Biochemist: The target is a UPF0033 domain-containing protein from Betaproteobacteria, possibly just one domain of it, and the binder is a nanobody.

Target sequence: MSENPIEVELDAIGQKCPMPLLSTKKALRNIEKGQILKIIATDKNAVKDLKAFCEYTDHEFIDDRSENETFIIRILKG

Starting nanobody: QVQLVESGGGLVQAGGSLRLSCAASGSPSFILAGGWYRQAPGKERELVAAIRFNGSIDYADSVKGRFTISRDNAKNTVYLQMNSLKPEDTAVYYCNFDFILDIDDDDYIYSYWGKGTPVTVSS

This is the structural model for those sequences.
């Protein structure tokens, strides 16, 4: 029996558009349906990009927040 | 392969209007951006208008307020409405799409260009 974490973290600090999107797409391939991907990004465009990306996919945008120039974004693998 | 089919160019009097369209044929996996560039003889190709998948739009300063870019995602088509045309807008207009293609579990970015559509604005 494998023990997959509920939430998997992706470090996108320092990545510029569109790299957080590409990294997120890759990370989502490597986790299971129902897991949550937490993306940590510094590009202010990452939130808008990932919201739009989720609208084109079966993945669900859960929430985002910002802390000192860092954006924390959570996506449910669909 | 992805191919871009441009239409809508031609000859028009100053003050007139034209509408360009550009349809991507094929099956790109994800469109990052679509838009138009233009090139007049002896000049460098310049951005005219672009629309990103997230809805962000960029216009060249010289066309702001006169040109409007829009997109139909279901048809993989972008449109450029060109109003209040000036002789300075005379150029070949090239549509451009940036795509993400998923190959062997990796994402690659490809940029595809149309053949160009001539626009001539006479005084």
């Amino acid at each position: 029996m494998s023990e997959n974490p509920i939430e998997v973290e992706l470090d996108a600090i320092g990545q510029k558009c569109p790299m957080p999107l590409l990294s997120t797409k890759k990370a989502l391939r490597n986790i299971e349906k129902g897991q949550i991907l937490k993306i940590i990004a510094t590009d202010k465009n990452a939130v808008k990009d990932l919201k739009a990306f989720c609208e084109y996919t079966d993945h669900e945008f859960i929430d985002d927040r910002s802390e000192n120039e860092t954006f924390i974004i959570r996506i449910l693998k669909g | 392969q992805v191919q871009l089919v441009e239409s809508g160019g031609g000859l028009v009097q100053a003050g007139g209007s034209l509408r360009l369209s550009c349809a991507a044929s094929g099956s790109p996996s994800f469109i990052l951006a679509g838009g138009w560039y233009r090139q007049a003889p002896g000049k460098e190709r310049e951005l005219v208008a672009a629309i990103r998948f997230n809805g962000s739009i960029d216009y060249a300063d010289s066309v702001k307020g006169r040109f409007t870019i829009s997109r139909d995602n279901a048809k993989n088509t972008v449109y450029l409405q060109m109003n209040s045309l000036k002789p300075e807008d005379t150029a070949v207009y090239y549509c451009n799409f940036d795509f993400i293609l998923d190959i062997d579990d990796d994402d690659y970015i490809y940029s595809y260009w149309g053949k160009g559509t001539p626009v001539t604005v006479s005084s």

Where is the site?

Structural biologist: It is mostly helical. Target Leu21, Leu22, Ala52, Phe53 and Tyr56 offer nonpolar surface, with Cys17 and Pro18 in a loop. Its charged residues include Lys25, Arg29, Lys48 and Asp49. Numbering is sequential along each chain, with no antibody scheme. Every structure and verdict on binding here is computed, not measured.

Biochemist: The first trial makes two changes in the binder's CDR3, Asp102Glu and Asp105Gly. What do those aspartates touch?

Structural biologist: Both meet target Arg29, Asp102 through a salt bridge and Asp105 through a backbone hydrogen bond. The modelled interaction gets stronger, making this the best design so far. Glu102 keeps the bridge and also packs against Arg29, perhaps through its extra reach, while Gly105 keeps a bond that needs no side chain. Either change could be responsible.

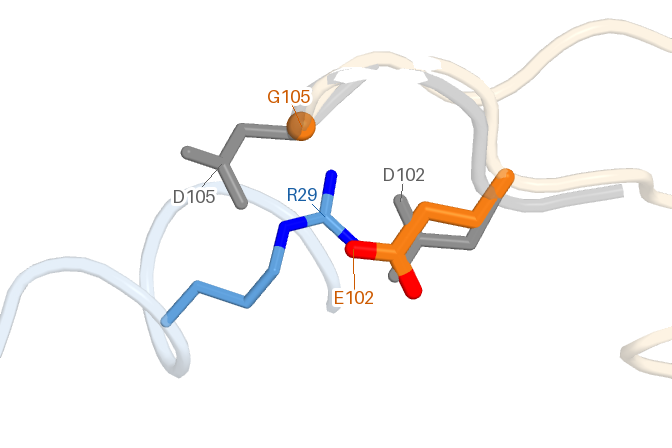
Asp102Glu and Asp105Gly beside target Arg29, with old side chains gray, new ones orange and target residues blue. These views use one predicted model apiece and draw its polar contacts as dashes; the text goes by what most predictions agree on, which may be fewer bonds.

Biochemist: From there, what about Pro28Ile in CDR1 with Phe99Ala and Leu101Gln in CDR3?

Structural biologist: None of the old residues touches the target consistently. The trio is a predicted gain and carries forward into the best design so far. The replacements make no steady contact either, so the contacts don't explain it.

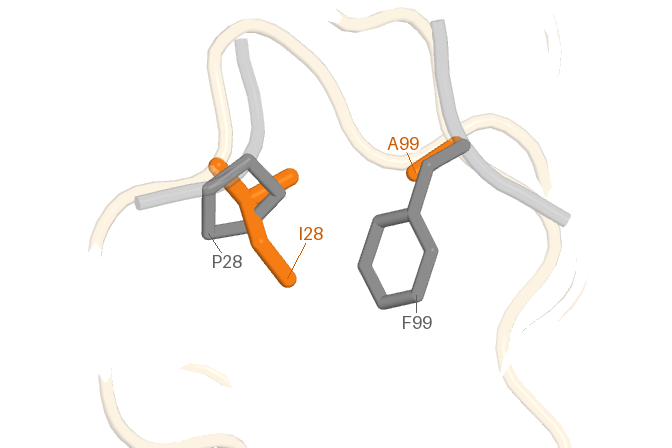
Pro28Ile and Phe99Ala, with no target residue near enough to draw.

Biochemist: And Phe30Tyr with Ile100Phe?

Structural biologist: Binder Phe30, in CDR1, rests against target Leu21, Phe53 and Tyr56, and Ile100, in CDR3, against target Leu22 and Lys25. This is a much poorer predicted binder, with no reliable placement on the target. Both side chains grow and may crowd snug spots, but this trial can't separate them.

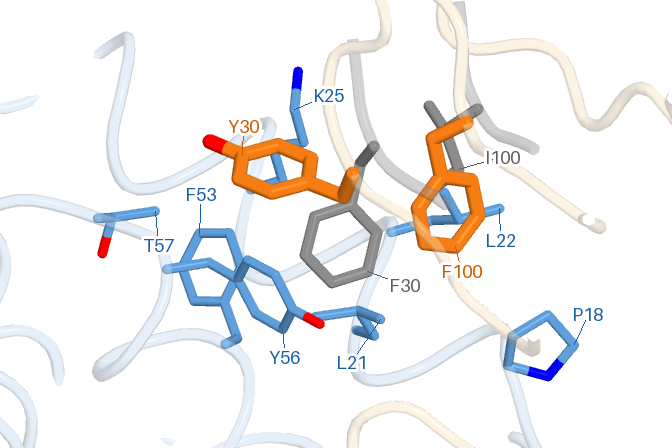
Phe30Tyr and Ile100Phe near target Leu21, Leu22, Lys25, Phe53 and Tyr56.

Biochemist: Suppose three positions become leucine: Phe30Leu, Asn54Leu and Asp107Leu.

Structural biologist: Phe30 has that same nonpolar patch. Asn54, in CDR2, lies against target Lys48 and hydrogen-bonds to Asp49, while Asp107, in CDR3, forms salt bridges with target Lys25 and Arg29. The calculation strongly disfavors the set and finds no convincing pose. Leucine can supply neither the ring nor those polar bonds, and any of these losses could matter.

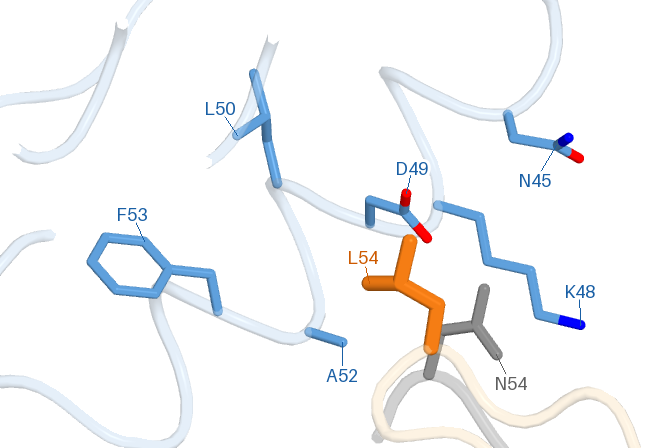
Asn54Leu, overlaid on the earlier design's pose, near target Lys48, Asp49, Ala52 and Phe53.

Biochemist: How does Phe30Tyr fare alongside Asn54Arg?

Structural biologist: The ring sits on target Leu21, Phe53 and Tyr56, and the asparagine by Lys48 and Asp49. The predicted loss is large, and the binding position is uncertain. Arginine could pair with Asp49 but might also repel Lys48; its effect can't be separated from the tyrosine's.

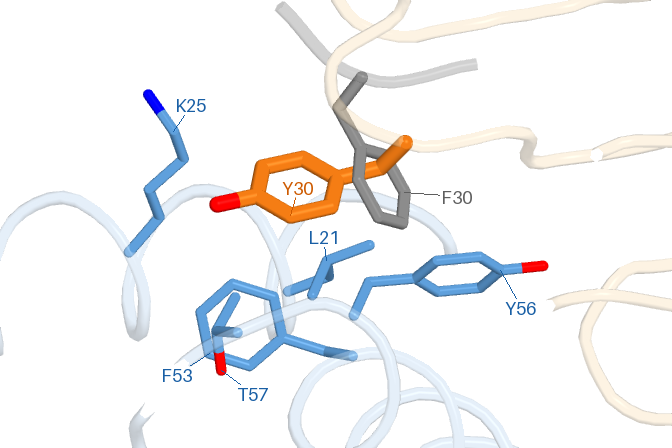
Phe30Tyr near target Leu21, Lys25, Phe53, Tyr56 and Thr57.

Biochemist: What about Phe53Val, Asn54Leu and Glu102Leu?

Structural biologist: The binder's own Phe53, in CDR2, packs against target Leu21, Asp49 and Ala52, with a backbone hydrogen bond to Tyr56. Asn54 bonds to target Asp49, and Glu102 pairs with Arg29. The modelled interaction gets much weaker, leaving no trustworthy pose. Giving up a ring and polar partners together may simply remove too much.

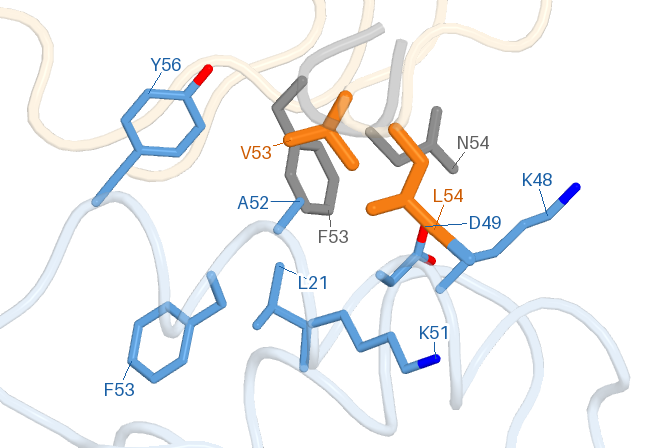
Phe53Val and Asn54Leu near target Leu21, Lys48, Asp49, Ala52 and Tyr56.

Biochemist: Take Leu32His in CDR1, with Arg52Gly and Ser56Tyr in CDR2.

Structural biologist: Binder Leu32 only grazes target Pro18 and Leu21, and Ser56 hydrogen-bonds to target Lys48. Arg52 pairs with target Asp49 in the starting design but has no steady contact at this stage. The combination is heavily disfavored by the calculation. Without a dependable pose, the cause stays open.

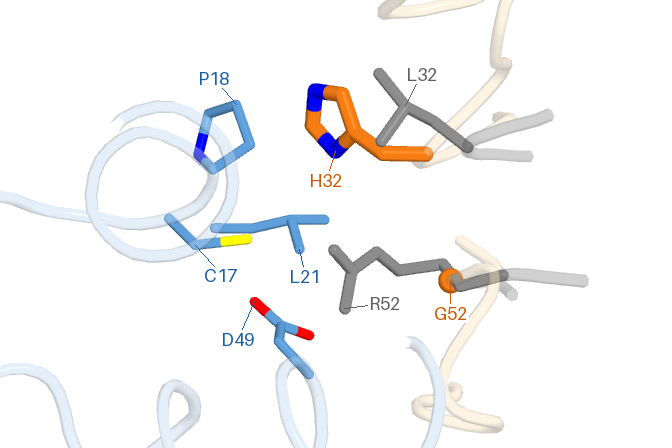
Leu32His and Arg52Gly near target Cys17, Pro18, Leu21 and Asp49.

Biochemist: What does Phe30Tyr do by itself?

Structural biologist: It adds just a hydroxyl to the ring lying on target Leu21, Phe53 and Tyr56. The result is a far poorer predicted binder. Tyr30 still packs on target Phe53 and Tyr56 and hydrogen-bonds to the backbone of that Phe53, but it leaves Leu21. Binder Ile109 picks up target Pro18, yet binder Phe53 loses Leu21 and Asp49, and framework Asn73 loses its hydrogen bond to target Tyr56. Accommodating the hydroxyl seems to shift the interface, so a new hydrogen bond can cost more than it brings. This change could by itself account for both earlier pairs containing it.

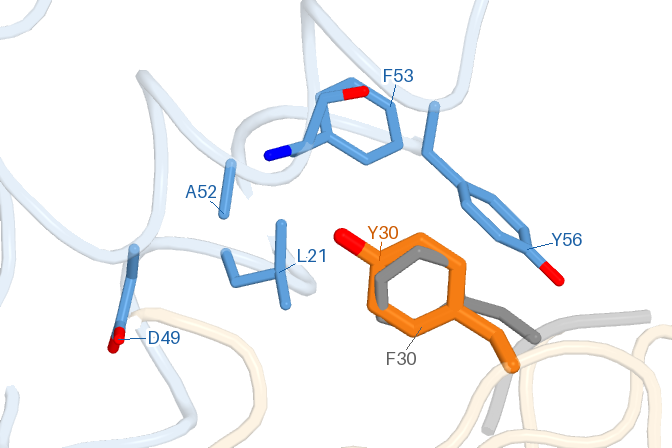
Phe30Tyr among target Leu21, Asp49, Ala52, Phe53 and Tyr56.

Biochemist: And two glycines, Arg52Gly and Ser56Gly?

Structural biologist: Of these binder residues, only Ser56 has a steady contact, its bond to target Lys48. A large predicted loss follows, with no well-defined complex. Besides removing that bond, the glycines may make CDR2 too flexible.

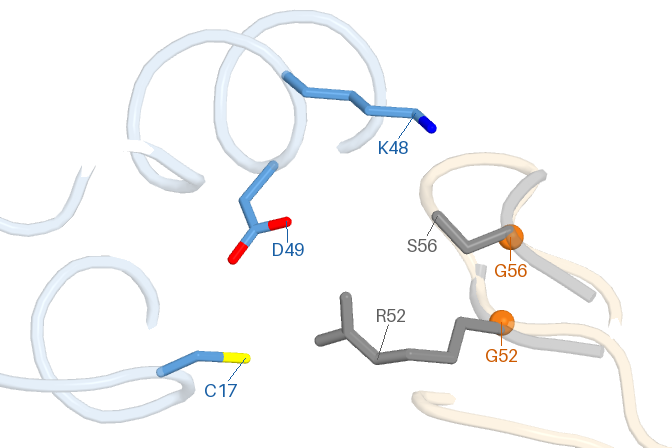
Ser56Gly and Arg52Gly near target Cys17, Lys48 and Asp49.

Biochemist: How about Arg52Tyr alone?

Structural biologist: The arginine has no persistent partner in the best design so far. With tyrosine, the modelled interaction gets weaker. The new ring has no partner either, so direct contacts give no explanation. Possibly a positive charge near target Asp49 helps even without a steady bridge.

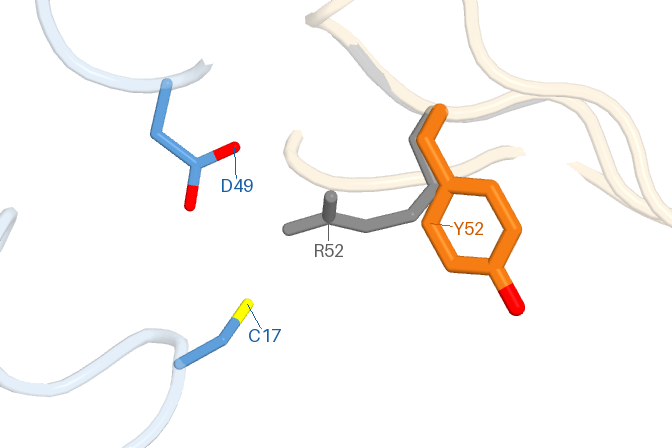
Arg52Tyr near target Cys17 and Asp49.

Biochemist: What happens with Ser56Gly and Gly105Ser?

Structural biologist: Binder Ser56 bonds to target Lys48, and the Gly105 backbone to target Arg29. The calculation disfavors the pair. Ser105 preserves the backbone bond, whereas Gly56 only brushes Lys48. The missing hydroxyl at 56 is the likelier cause, though it isn't isolated.

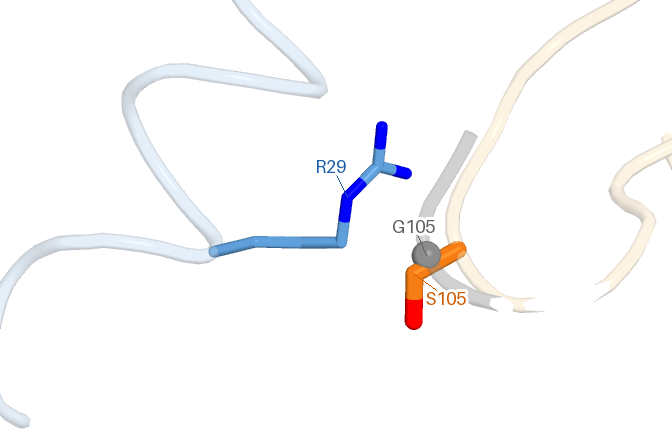
Gly105Ser beside target Arg29.

Biochemist: And Phe53Val on its own?

Structural biologist: That binder ring covers target Leu21, Asp49 and Ala52, and its backbone bonds to Tyr56. Valine makes a poorer predicted binder. It packs only on Tyr56, and although binder Asn54 now packs against Asp49, Ser56 loses its bond to target Lys48. Valine is probably too short to span this surface.

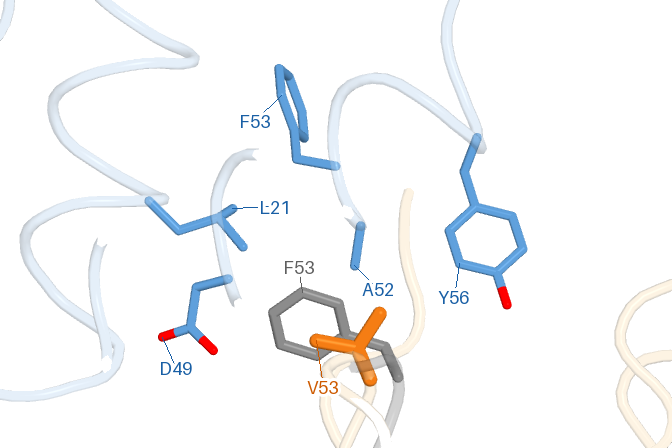
Phe53Val near target Leu21, Asp49, Ala52, Phe53 and Tyr56.

Biochemist: What about Ile109Asp, in CDR3?

Structural biologist: The isoleucine leans on target Leu22. Predicted binding gets much weaker, and no pose can be trusted. A charged group is costly to bury against leucine, which plausibly explains so large an effect from one change.

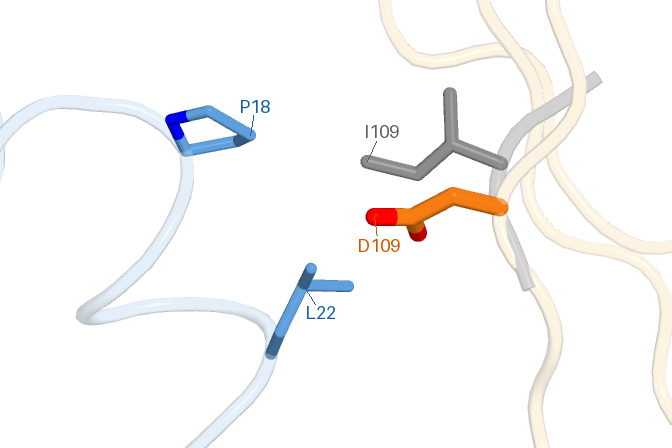
Ile109Asp near target Pro18 and Leu22.

Biochemist: Consider Phe53Tyr, Gly105Leu and Ile109Leu together.

Structural biologist: Binder Phe53 lies over target Leu21, Asp49 and Ala52, Gly105 bonds to Arg29, and Ile109 meets Leu22. They amount to a large predicted loss. Tyr53 keeps the packing and adds Tyr56, but loses the backbone bond to it. Leu105 keeps its bond and packs on Arg29, while Leu109 only skims Pro18 and Leu22. Binder Ile100 also stops packing on target Lys25, and Glu102 on Arg29. CDR3 may be seated less well, but no single change can be blamed.

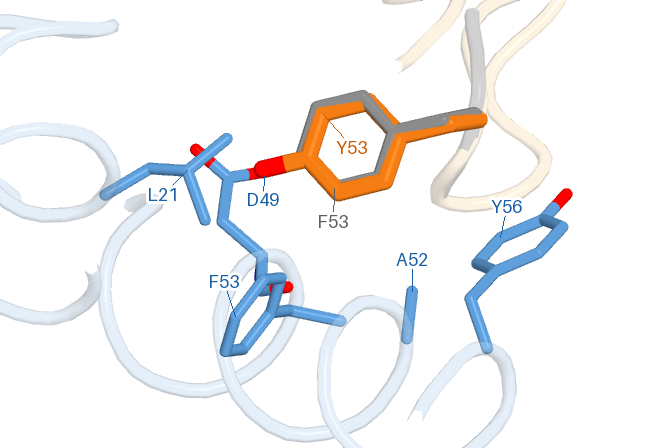
Phe53Tyr near target Leu21, Asp49, Ala52, Phe53 and Tyr56.

Biochemist: What does Ser56Asp do?

Structural biologist: The binder's serine offers target Lys48 a neutral hydrogen bond. Aspartate is favored by the calculation and joins the best design so far. It forms a salt bridge with Lys48, and binder Phe53 now also packs against target Phe53. Matching the lysine's charge is the likely benefit, consistent with the predicted losses when glycine or tyrosine occupies this position alongside other changes.

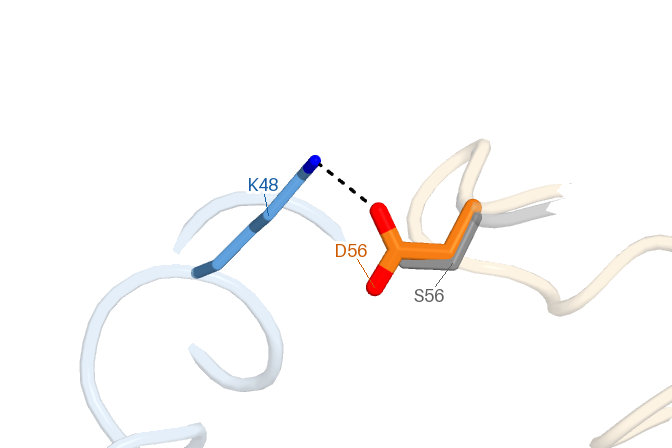
Ser56Asp beside target Lys48.

Biochemist: On that design, how does Asp106Lys in CDR3 fare?

Structural biologist: Asp106 pairs with target Lys26 at the start, but by now makes only a glancing contact with Arg29. The charge reversal is a predicted loss. Lys106 finds no steady partner, and the contact between binder Phe53 and target Phe53 disappears. This positively charged part of the target probably repels lysine even at a distance.

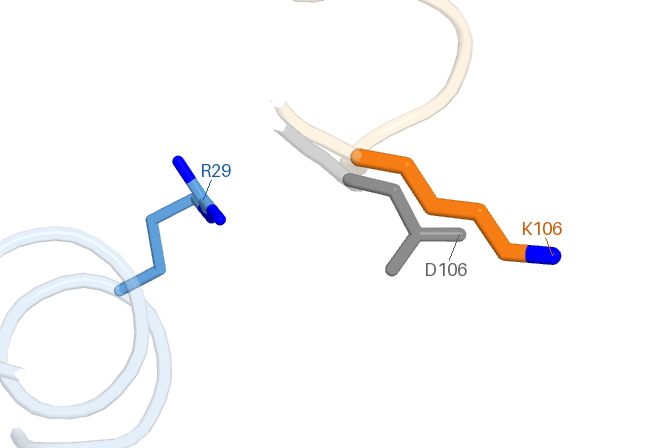
Asp106Lys near target Arg29.

Biochemist: And Arg52Lys, Phe53Met and Glu102Asp?

Structural biologist: In the best design so far, binder Arg52 again forms a salt bridge with target Asp49. Binder Phe53 spans target Leu21, Asp49, Ala52, Phe53 and Tyr56, and Glu102 both pairs with and packs on Arg29. The modelled interaction gets far weaker. Lys52 has no steady contact, Met53 retains only Leu21 and Asp49, and Asp102 keeps the bridge without the packing. Each change preserves charge or nonpolar character yet loses contact, suggesting that shape and reach matter too, though their shares are unknown.

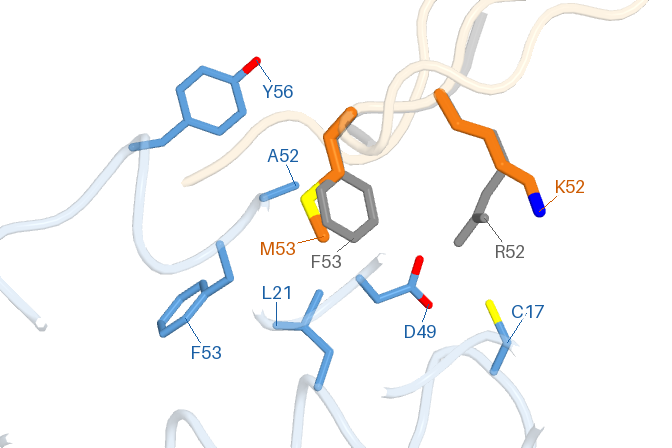
Phe53Met and Arg52Lys near target Leu21, Asp49, Ala52, Phe53 and Tyr56.

Biochemist: Which design comes out best overall?

Structural biologist: The one carrying Pro28Ile, Ser56Asp, Phe99Ala, Leu101Gln, Asp102Glu and Asp105Gly. It is a far better predicted binder than the start, and its interface is modelled with confidence.

Final nanobody: QVQLVESGGGLVQAGGSLRLSCAASGSISFILAGGWYRQAPGKERELVAAIRFNGDIDYADSVKGRFTISRDNAKNTVYLQMNSLKPEDTAVYYCNFDAIQEIDGDDYIYSYWGKGTPVTVSS

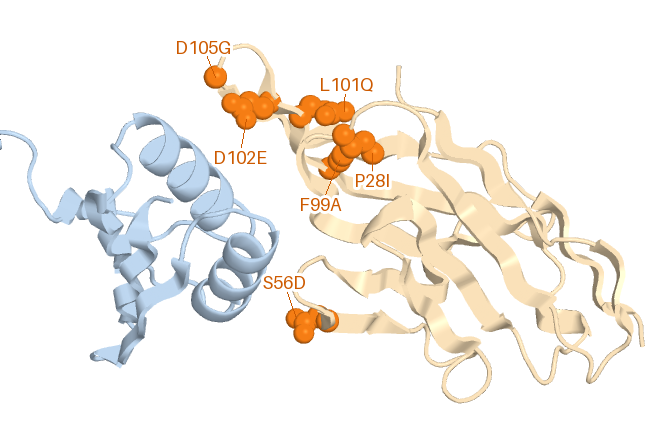
The whole final complex, with the target pale blue, the binder pale orange and side chains that differ from the start as orange spheres.

Biochemist: So what does this target want from a binder?

Structural biologist: The predictions favor nonpolar packing flanked by matching charges. Phenylalanines at binder positions 30 and 53 cover target Leu21, Phe53 and Tyr56, and isoleucines at 100 and 109 cover Leu22. In CDR2, binder Asp56 pairs with target Lys48, while Arg52 and Asn54 engage Asp49. In CDR3, Glu102 pairs with target Arg29, and Asp107 with both Lys25 and Arg29. The backbone at binder 105 and framework Asn73 add hydrogen bonds to target Arg29 and Tyr56, respectively. The preferences at 54, 100, 102, 105 and 107 are less certain, since those positions change only in groups.

The single changes give the clearest warnings. On the binder, the predictions favor avoiding a hydroxyl on the ring at 30, tyrosine in place of Arg52, a side chain as small as valine at 53, a positive charge at 106 and an acid at 109.